# Fitting a nanobody to a Bipolaris protein

The target is a Zn(2)-C6 fungal-type domain-containing protein from Bipolaris, possibly only part of the full chain. Its site combines a helical surface with neighboring loops.

Target sequence: MPLRCPAGALPEAYRLICLRSLRCFARGLFRVDYSFGSEGSKKCNYCTQQKEKCSPVPEYVKEEFAAFVAAMDLLAAADASDEPEEHRPLARRMVEDAALVLVRRVQVTRSQEKELSVVGLLAASHQVLVEIRDGLRRLEGRVAAMESVVLASGKGPVPRPGGAAEEEEEEESMVSWSESDRRSLGPGSAEGSESEV

Starting nanobody: QVQLVESGGGLVQPGGSLRLSCVDSRSTYNPLLRNWYRQAPGKERELVAALGWGGNTNYADSVKGRFTISRDNAKNTVYLQMRDLKPEDTAVYYCNLIYGGSTSKTPWGQGTQVTVSS

Structure prediction before any mutation:
Amino acid sequence: MPLRCPAGALPEAYRLICLRSLRCFARGLFRVDYSFGSEGSKKCNYCTQQKEKCSPVPEYVKEEFAAFVAAMDLLAAADASDEPEEHRPLARRMVEDAALVLVRRVQVTRSQEKELSVVGLLAASHQVLVEIRDGLRRLEGRVAAMESVVLASGKGPVPRPGGAAEEEEEEESMVSWSESDRRSLGPGSAEGSESEV
Amino acid sequence: QVQLVESGGGLVQPGGSLRLSCVDSRSTYNPLLRNWYRQAPGKERELVAALGWGGNTNYADSVKGRFTISRDNAKNTVYLQMRDLKPEDTAVYYCNLIYGGSTSKTPWGQGTQVTVSS
């Protein structure tokens, strides 16, 4: 079975050239062996020789890849022309520049994705902490109600493990974390803990 | 040294089909341009089809819609699928590869004969 183009990879570049080989073109190293030798190989020959990961060209650089293809076609035309020494230098420069634009776009996009991933993890962590806070407030309210029933019945209270402050004001559980949420350090834990980066 | 081996030619009746193959015995570089040429007796060699590095194709007007150039990079092979063949398609067919960075012309192979007789 031939390999299928993975999600997020540019189909027209898949198994034609990889990002590492494109970096070679950006540096003017035109002799790179970027071919994919076997039908089942996921790595091009260059990445295999370097013992490195072979990353496909991502779909979001479709326009930059089209410019690279056009530059490669100009290089072919220069080499086929009557005066290749006159035309080849410009065509090589165009290939280098198109490869550089593509590689730089990928570098910038991957850096932005890493930043958004960190922000997303922080947002998810905050939401979990909010749910824990709300659950603890509900538990504290139930404990306070149970203590009121015991006192009203005329039986002495049985001390609770870790019990202490039973004053609890009801707060909106839909409110995001507020820096003013303190005071419930009674025997219940987890009140003041904040992870820092 | 480059050695191009063309195959797939033969004798067919008008309206028939053939698929030509060209294998590059050197497998180290992807060509920038893959071409098929043909030469009929007493005529100059003419370009029939071209396949660019990224897959763009170009065809002689006399074969548009009937011939299709393609490649299989895993086998280092370029193909010419010929359909609706006509007597004027009779020629020796040659493949030609341009690798870039060289001004030396690739030596022509022996080619493959295509004969369309009514």

Nothing here was measured: structures and outcomes alike are computed predictions. Numbering runs sequentially along each chain, without an antibody scheme. Each variant changes the nanobody and is compared with the template, the best design so far.

## CDR1, CDR2 and the hydrophobic patch

Binder Trp53 lies against a largely hydrophobic target patch of Leu16, Ile17, Tyr34, Phe65, Phe68, Val69 and Met72, and hydrogen-bonds to Tyr34. Binder Thr28 grazes target Asp33 and Ser35. What happens with T28K and W53M? Predicted affinity falls sharply, and no reliable pose emerges. Flexible methionine may fill the patch less well than a ring, though the lysine could also be responsible.

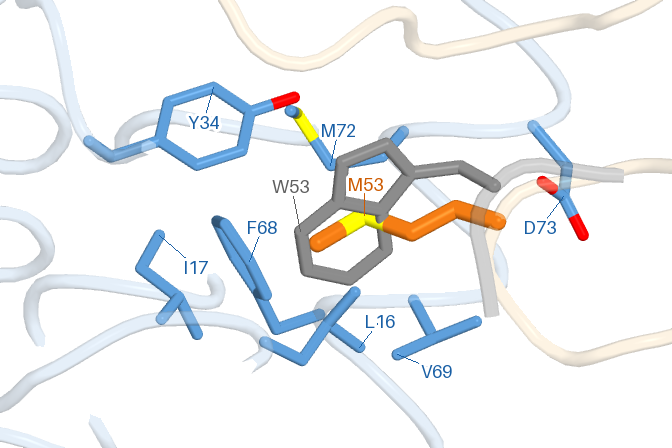
W53M near target Leu16, Tyr34, Phe68 and Met72, with the old side chain gray, the new one orange and target residues blue. Dashes in these pictures mark polar contacts in a single prediction; some don't hold up in repeat predictions, and the text doesn't count them.

Binder Leu32 rests on target Met72, Leu75 and Ala76. What if L32W accompanies W53M, which again replaces the ring on the patch? The calculation strongly disfavors the pair and leaves its placement uncertain. A tryptophan at 32 apparently cannot make up for one removed at 53, and may itself crowd the helix.

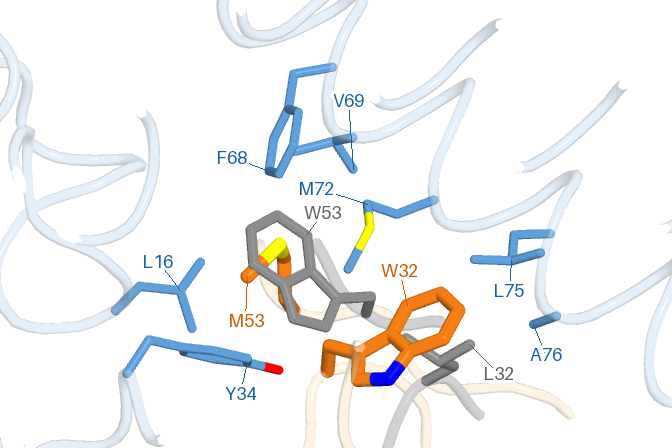
W53M and L32W beside target Tyr34, Phe68, Met72, Leu75 and Ala76.

Binder Tyr29 brushes target Arg31, while Gly54 just reaches target Leu16 and Val69. How do Y29F and G54D fare? They are expected to reduce affinity. With no dependable pose, the cause is unclear, but a charge beside hydrophobic residues is a plausible cost.

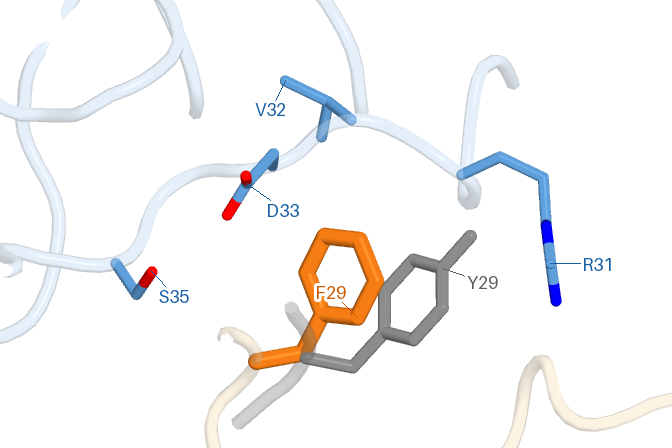
Y29F, laid onto the earlier design's pose, near target Arg31, Val32, Asp33 and Ser35.

Does L32F alone suit the spot where leucine meets target Met72, Leu75 and Ala76? Predicted affinity falls, and the pose is again uncertain. Both residues are hydrophobic, so shape probably matters: a rigid ring may not fit where branched leucine does.

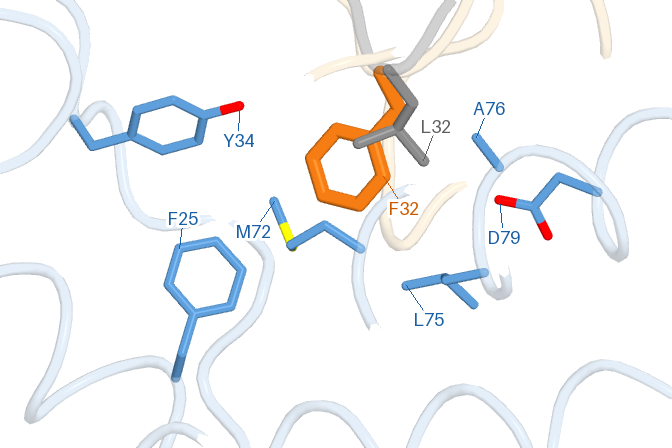
L32F among target Phe25, Met72, Leu75 and Ala76.

Binder Asn30 leans on target Tyr34, which also borders the patch under Trp53. What do N30S and W53F do? The pair is expected to enhance affinity and becomes the template. Ser30 hydrogen-bonds to target Asp33, Ser35 and the backbone of Tyr34 and Ser35, and pairs its own backbone with that of target Val32. Binder Pro31 gains a backbone bond to target Tyr34. Phe53 covers most of the old patch, without Phe65 or the hydrogen bond. The loop network probably outweighs such losses, though neither change is tested alone.

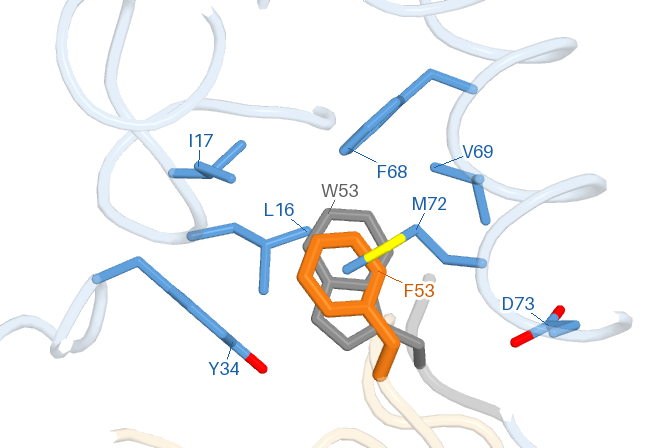
W53F against target Leu16, Ile17, Tyr34, Phe68, Val69 and Met72.

## The target loop and CDR3

Can S30D stand in for the serine bonded along target Val32 to Ser35? The calculation disfavors it. Asp30 keeps bonds to target Tyr34 and Ser35 but loses those to Val32 and Asp33. Its negative charge now sits near that of Asp33, and repulsion likely outweighs the new bonds elsewhere.

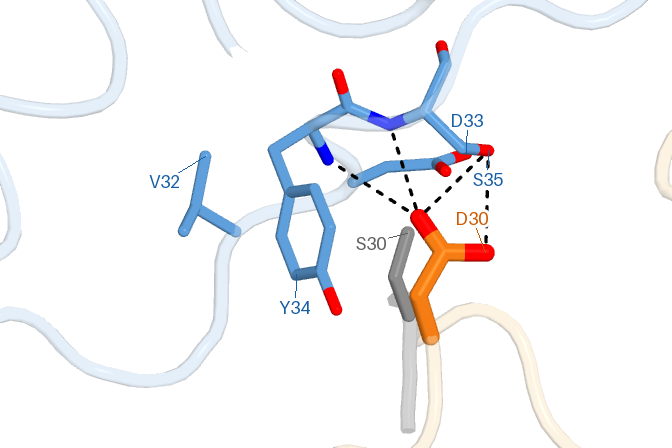
S30D beside target Val32, Asp33, Tyr34 and Ser35.

In CDR3, Gly100 makes a backbone hydrogen bond to target Asp79, and Ser104 skims target Glu85 and Arg88. What follows from G100L and S104A? Predicted affinity holds about level, so the template stays. Leu100 reaches target Phe25 and Phe30, while Ala104 has no lasting contact. The added packing may be offset by the loss of the Asp79 bond and of Ser30's bonds to target Val32 and Asp33.

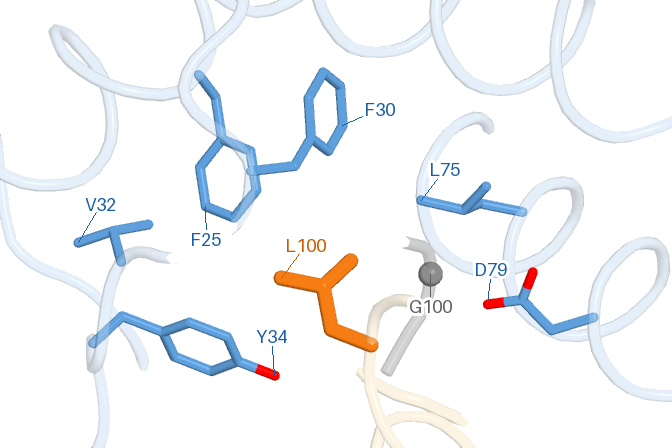
G100L near target Phe25, Phe30, Leu75 and Asp79.

How about S30V with L32H, replacing the serine bonded to the target loop and the leucine on target Met72 and Leu75? Predicted affinity drops steeply, with no trustworthy pose. Valine lacks a hydroxyl and histidine brings polarity to a hydrophobic surface, so either could be at fault.

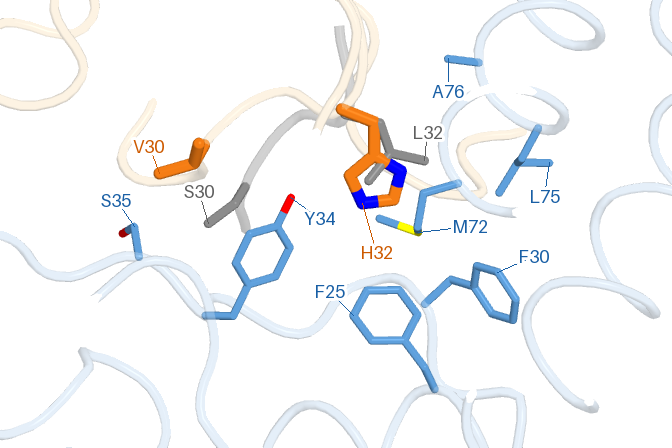
L32H and S30V near target Tyr34, Ser35, Met72 and Leu75.

Binder Phe53 covers the hydrophobic patch, and Gly100 bonds to target Asp79. Where do F53L and G100Y lead? They are expected to reduce affinity greatly, and the nanobody finds no convincing position. Leucine may underfill the patch, or tyrosine may crowd CDR3.

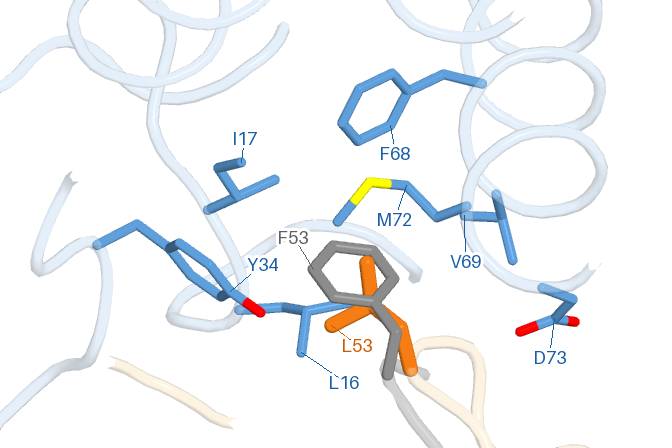
F53L facing target Leu16, Ile17, Tyr34, Phe68 and Met72.

Binder Tyr29 now lies on target Arg31 and Val32, while Tyr99 grazes target Asp79. What comes of Y29P and Y99R? The calculation has no clear preference, and neither is kept. Pro29 only brushes target Val32, and Arg99 forms no salt bridge with Asp79. Ser30 loses bonds to the target backbone while Leu32 regains target Ala76. These contacts do not readily explain the even result.

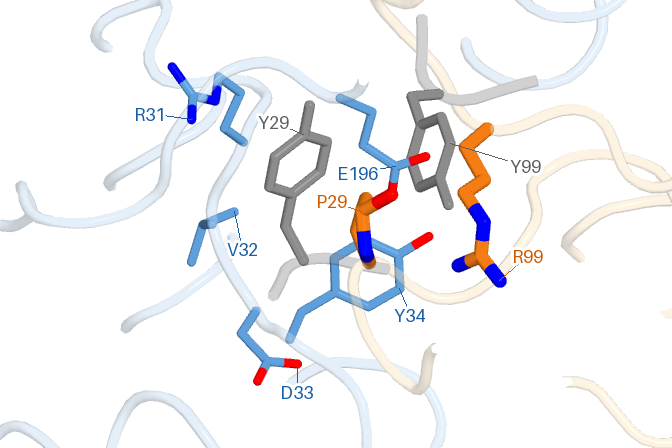
Y29P and Y99R, with target Arg31, Val32, Asp33 and Tyr34.

Binder Gly101 makes only glancing contact with target Asp79 and Arg92. What does G101D do there? Predicted affinity rises, and this variant becomes the template. Asp101 forms a salt bridge with target Arg31. That pairing of opposite charges likely explains the gain, giving CDR3 a hold on the loop that CDR1 already grips.

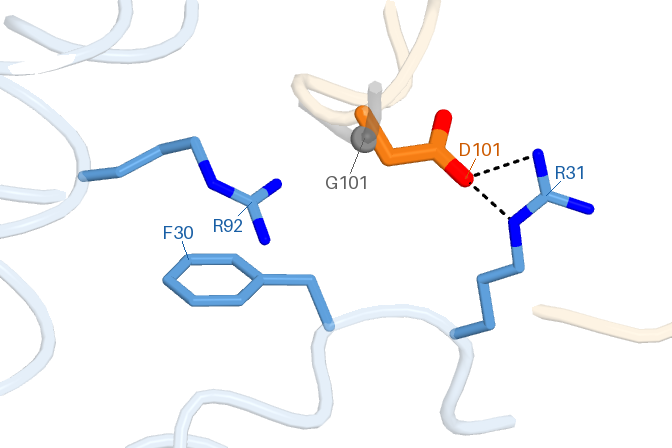
G101D near target Phe30, Arg31 and Arg92.

## Across the three CDRs

Binder Pro31 hydrogen-bonds through its backbone to target Tyr34. Is P31I a useful swap? It is expected to reduce affinity. Ile31 hardly meets Tyr34, and neighboring Ser30 loses bonds to target Val32 and Ser35. Proline's constrained backbone probably holds CDR1 in a shape that matches the target loop.

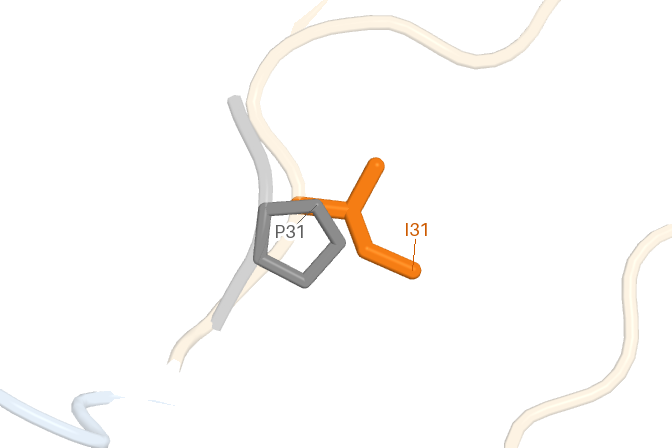
P31I, with no target residue close enough to be drawn.

What about F53I at the hydrophobic patch, together with S102E, where serine skims target Arg88? The pair is disfavored by the calculation. Of the patch, Ile53 retains only Tyr34 and Met72, while Glu102 rests against target Arg92 without a salt bridge. The reduced coverage is the likelier cause, though it is not isolated.

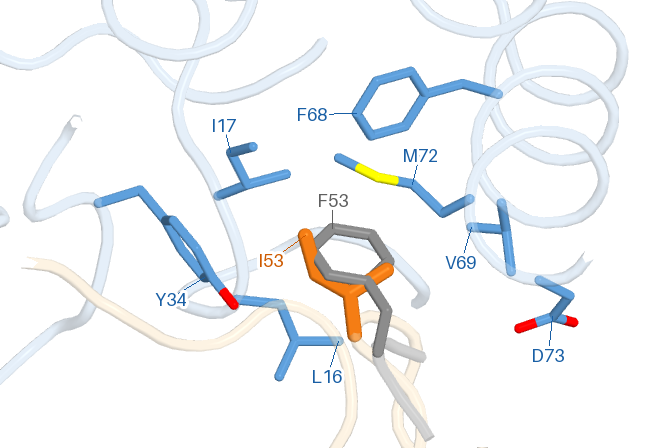
F53I facing target Leu16, Ile17, Tyr34, Phe68, Val69 and Met72.

Binder Ser30 bonds along the target loop, and Tyr99 lightly meets target Asp79. How does the template respond to S30R and Y99F? Predicted affinity falls a long way. Arg30 holds only target Ser35, and Pro31 loses its bond to target Tyr34. Phe99 behaves much as tyrosine did, so suspicion rests on arginine, which may be too long for this spot despite the nearby negative charge of target Asp33.

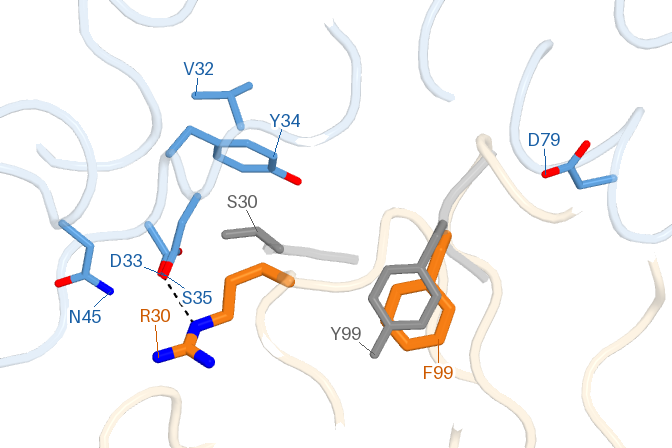
S30R and Y99F, with target Asp33, Tyr34, Ser35 and Asp79.

What does Y29Q alone do to the position lying on target Arg31 and Val32? The calculation disfavors it. Gln29 keeps Arg31 but loses Val32, and framework Ala74 leaves target Gly37. Since the proline variant held level, an aromatic ring seems optional, and glutamine may simply be too polar or flexible here.

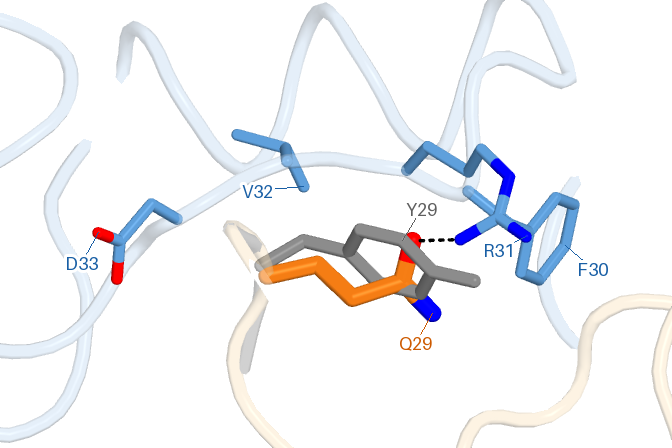
Y29Q near target Phe30, Arg31, Val32 and Asp33.

Binder Asp101 forms the salt bridge with target Arg31. Can D101S do the job with a hydroxyl? It is expected to reduce affinity markedly. Ser101 only grazes target Arg31 and Asp79, and both Tyr29 and Ser30 lose contact with target Val32. As with glycine, a neutral residue seems unable to secure the arginine.

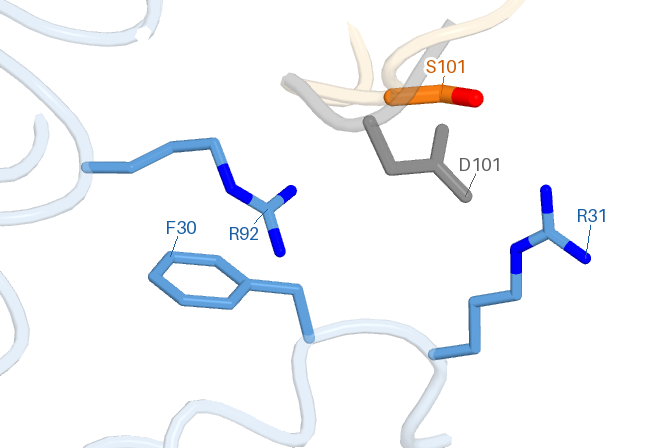
D101S near target Phe30, Arg31 and Arg92.

Binder Pro31 has its backbone bond to target Tyr34, whereas Lys105 has no consistent partner. What happens with P31W and K105R? Predicted affinity drops sharply. The pose shifts, and Arg105 touches target Pro84 and bonds to the backbone of Asp79. Trp31 only brushes target Tyr34, and Ser30 loses bonds to the target backbone. This echoes P31I and points to the missing proline, although arginine may contribute.

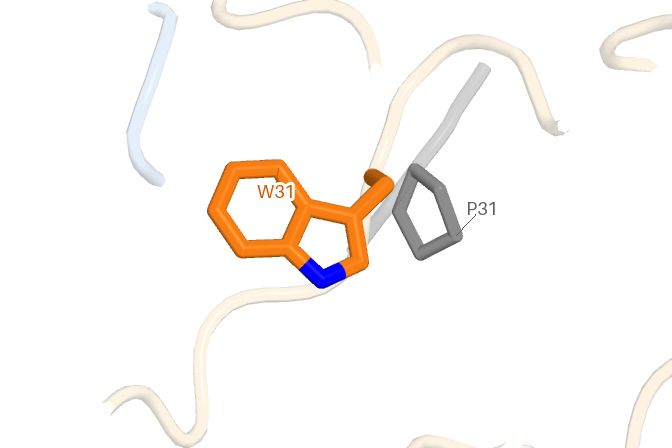
P31W, with no target residue near enough to appear.

Binder Gly52 has no regular contact with the target, and Tyr99 just reaches target Asp79. What do G52L and Y99F bring? The calculation favors them, and both enter the template. Leu52 settles against target Asp73, while Phe99 still only grazes Asp79. Added packing beside Phe53 may explain the gain, but an aspartate is an unusual partner for leucine, and the two changes cannot be separated.

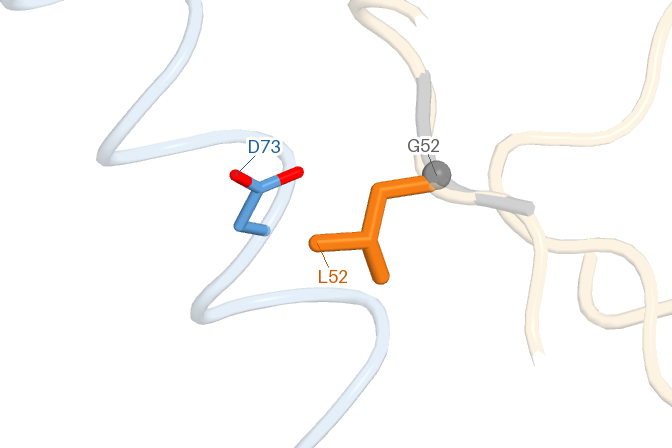
G52L beside target Asp73.

## The whole interface

The best design carries N30S, G52L, W53F, Y99F and G101D. The calculation favors it strongly over the start and models its interface with confidence.

Final nanobody: QVQLVESGGGLVQPGGSLRLSCVDSRSTYSPLLRNWYRQAPGKERELVAALLFGGNTNYADSVKGRFTISRDNAKNTVYLQMRDLKPEDTAVYYCNLIFGDSTSKTPWGQGTQVTVSS

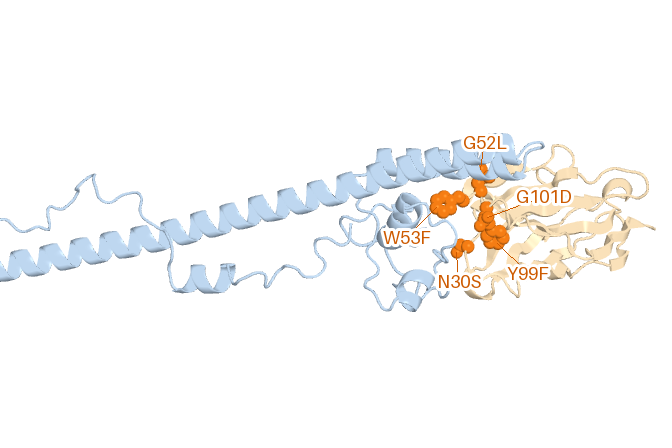
The final complex, with the target pale blue, the binder pale orange and the side chains that differ from the start as orange spheres.

At the target loop from Arg31 to Ser35, the predictions favor a small, neutral hydrogen-bonding serine at binder position 30, with proline at 31 to shape the backbone. They also favor aspartate at 101, paired with target Arg31. Tyrosine at 29 adds packing on the same loop.

On the hydrophobic surface, they favor an aromatic ring at 53 across target Leu16, Ile17, Tyr34, Phe68, Val69 and Met72, and leucine at 32 against target Met72 and Leu75. Leucine at 52 and phenylalanine at 99 are supported only as a pair.

The predictions argue against charge at 30, a ring at 32, glutamine at 29, and giving up either Pro31 or the negative charge at 101. Every variant without an aromatic residue at 53 is also disfavored, although each carries a second change.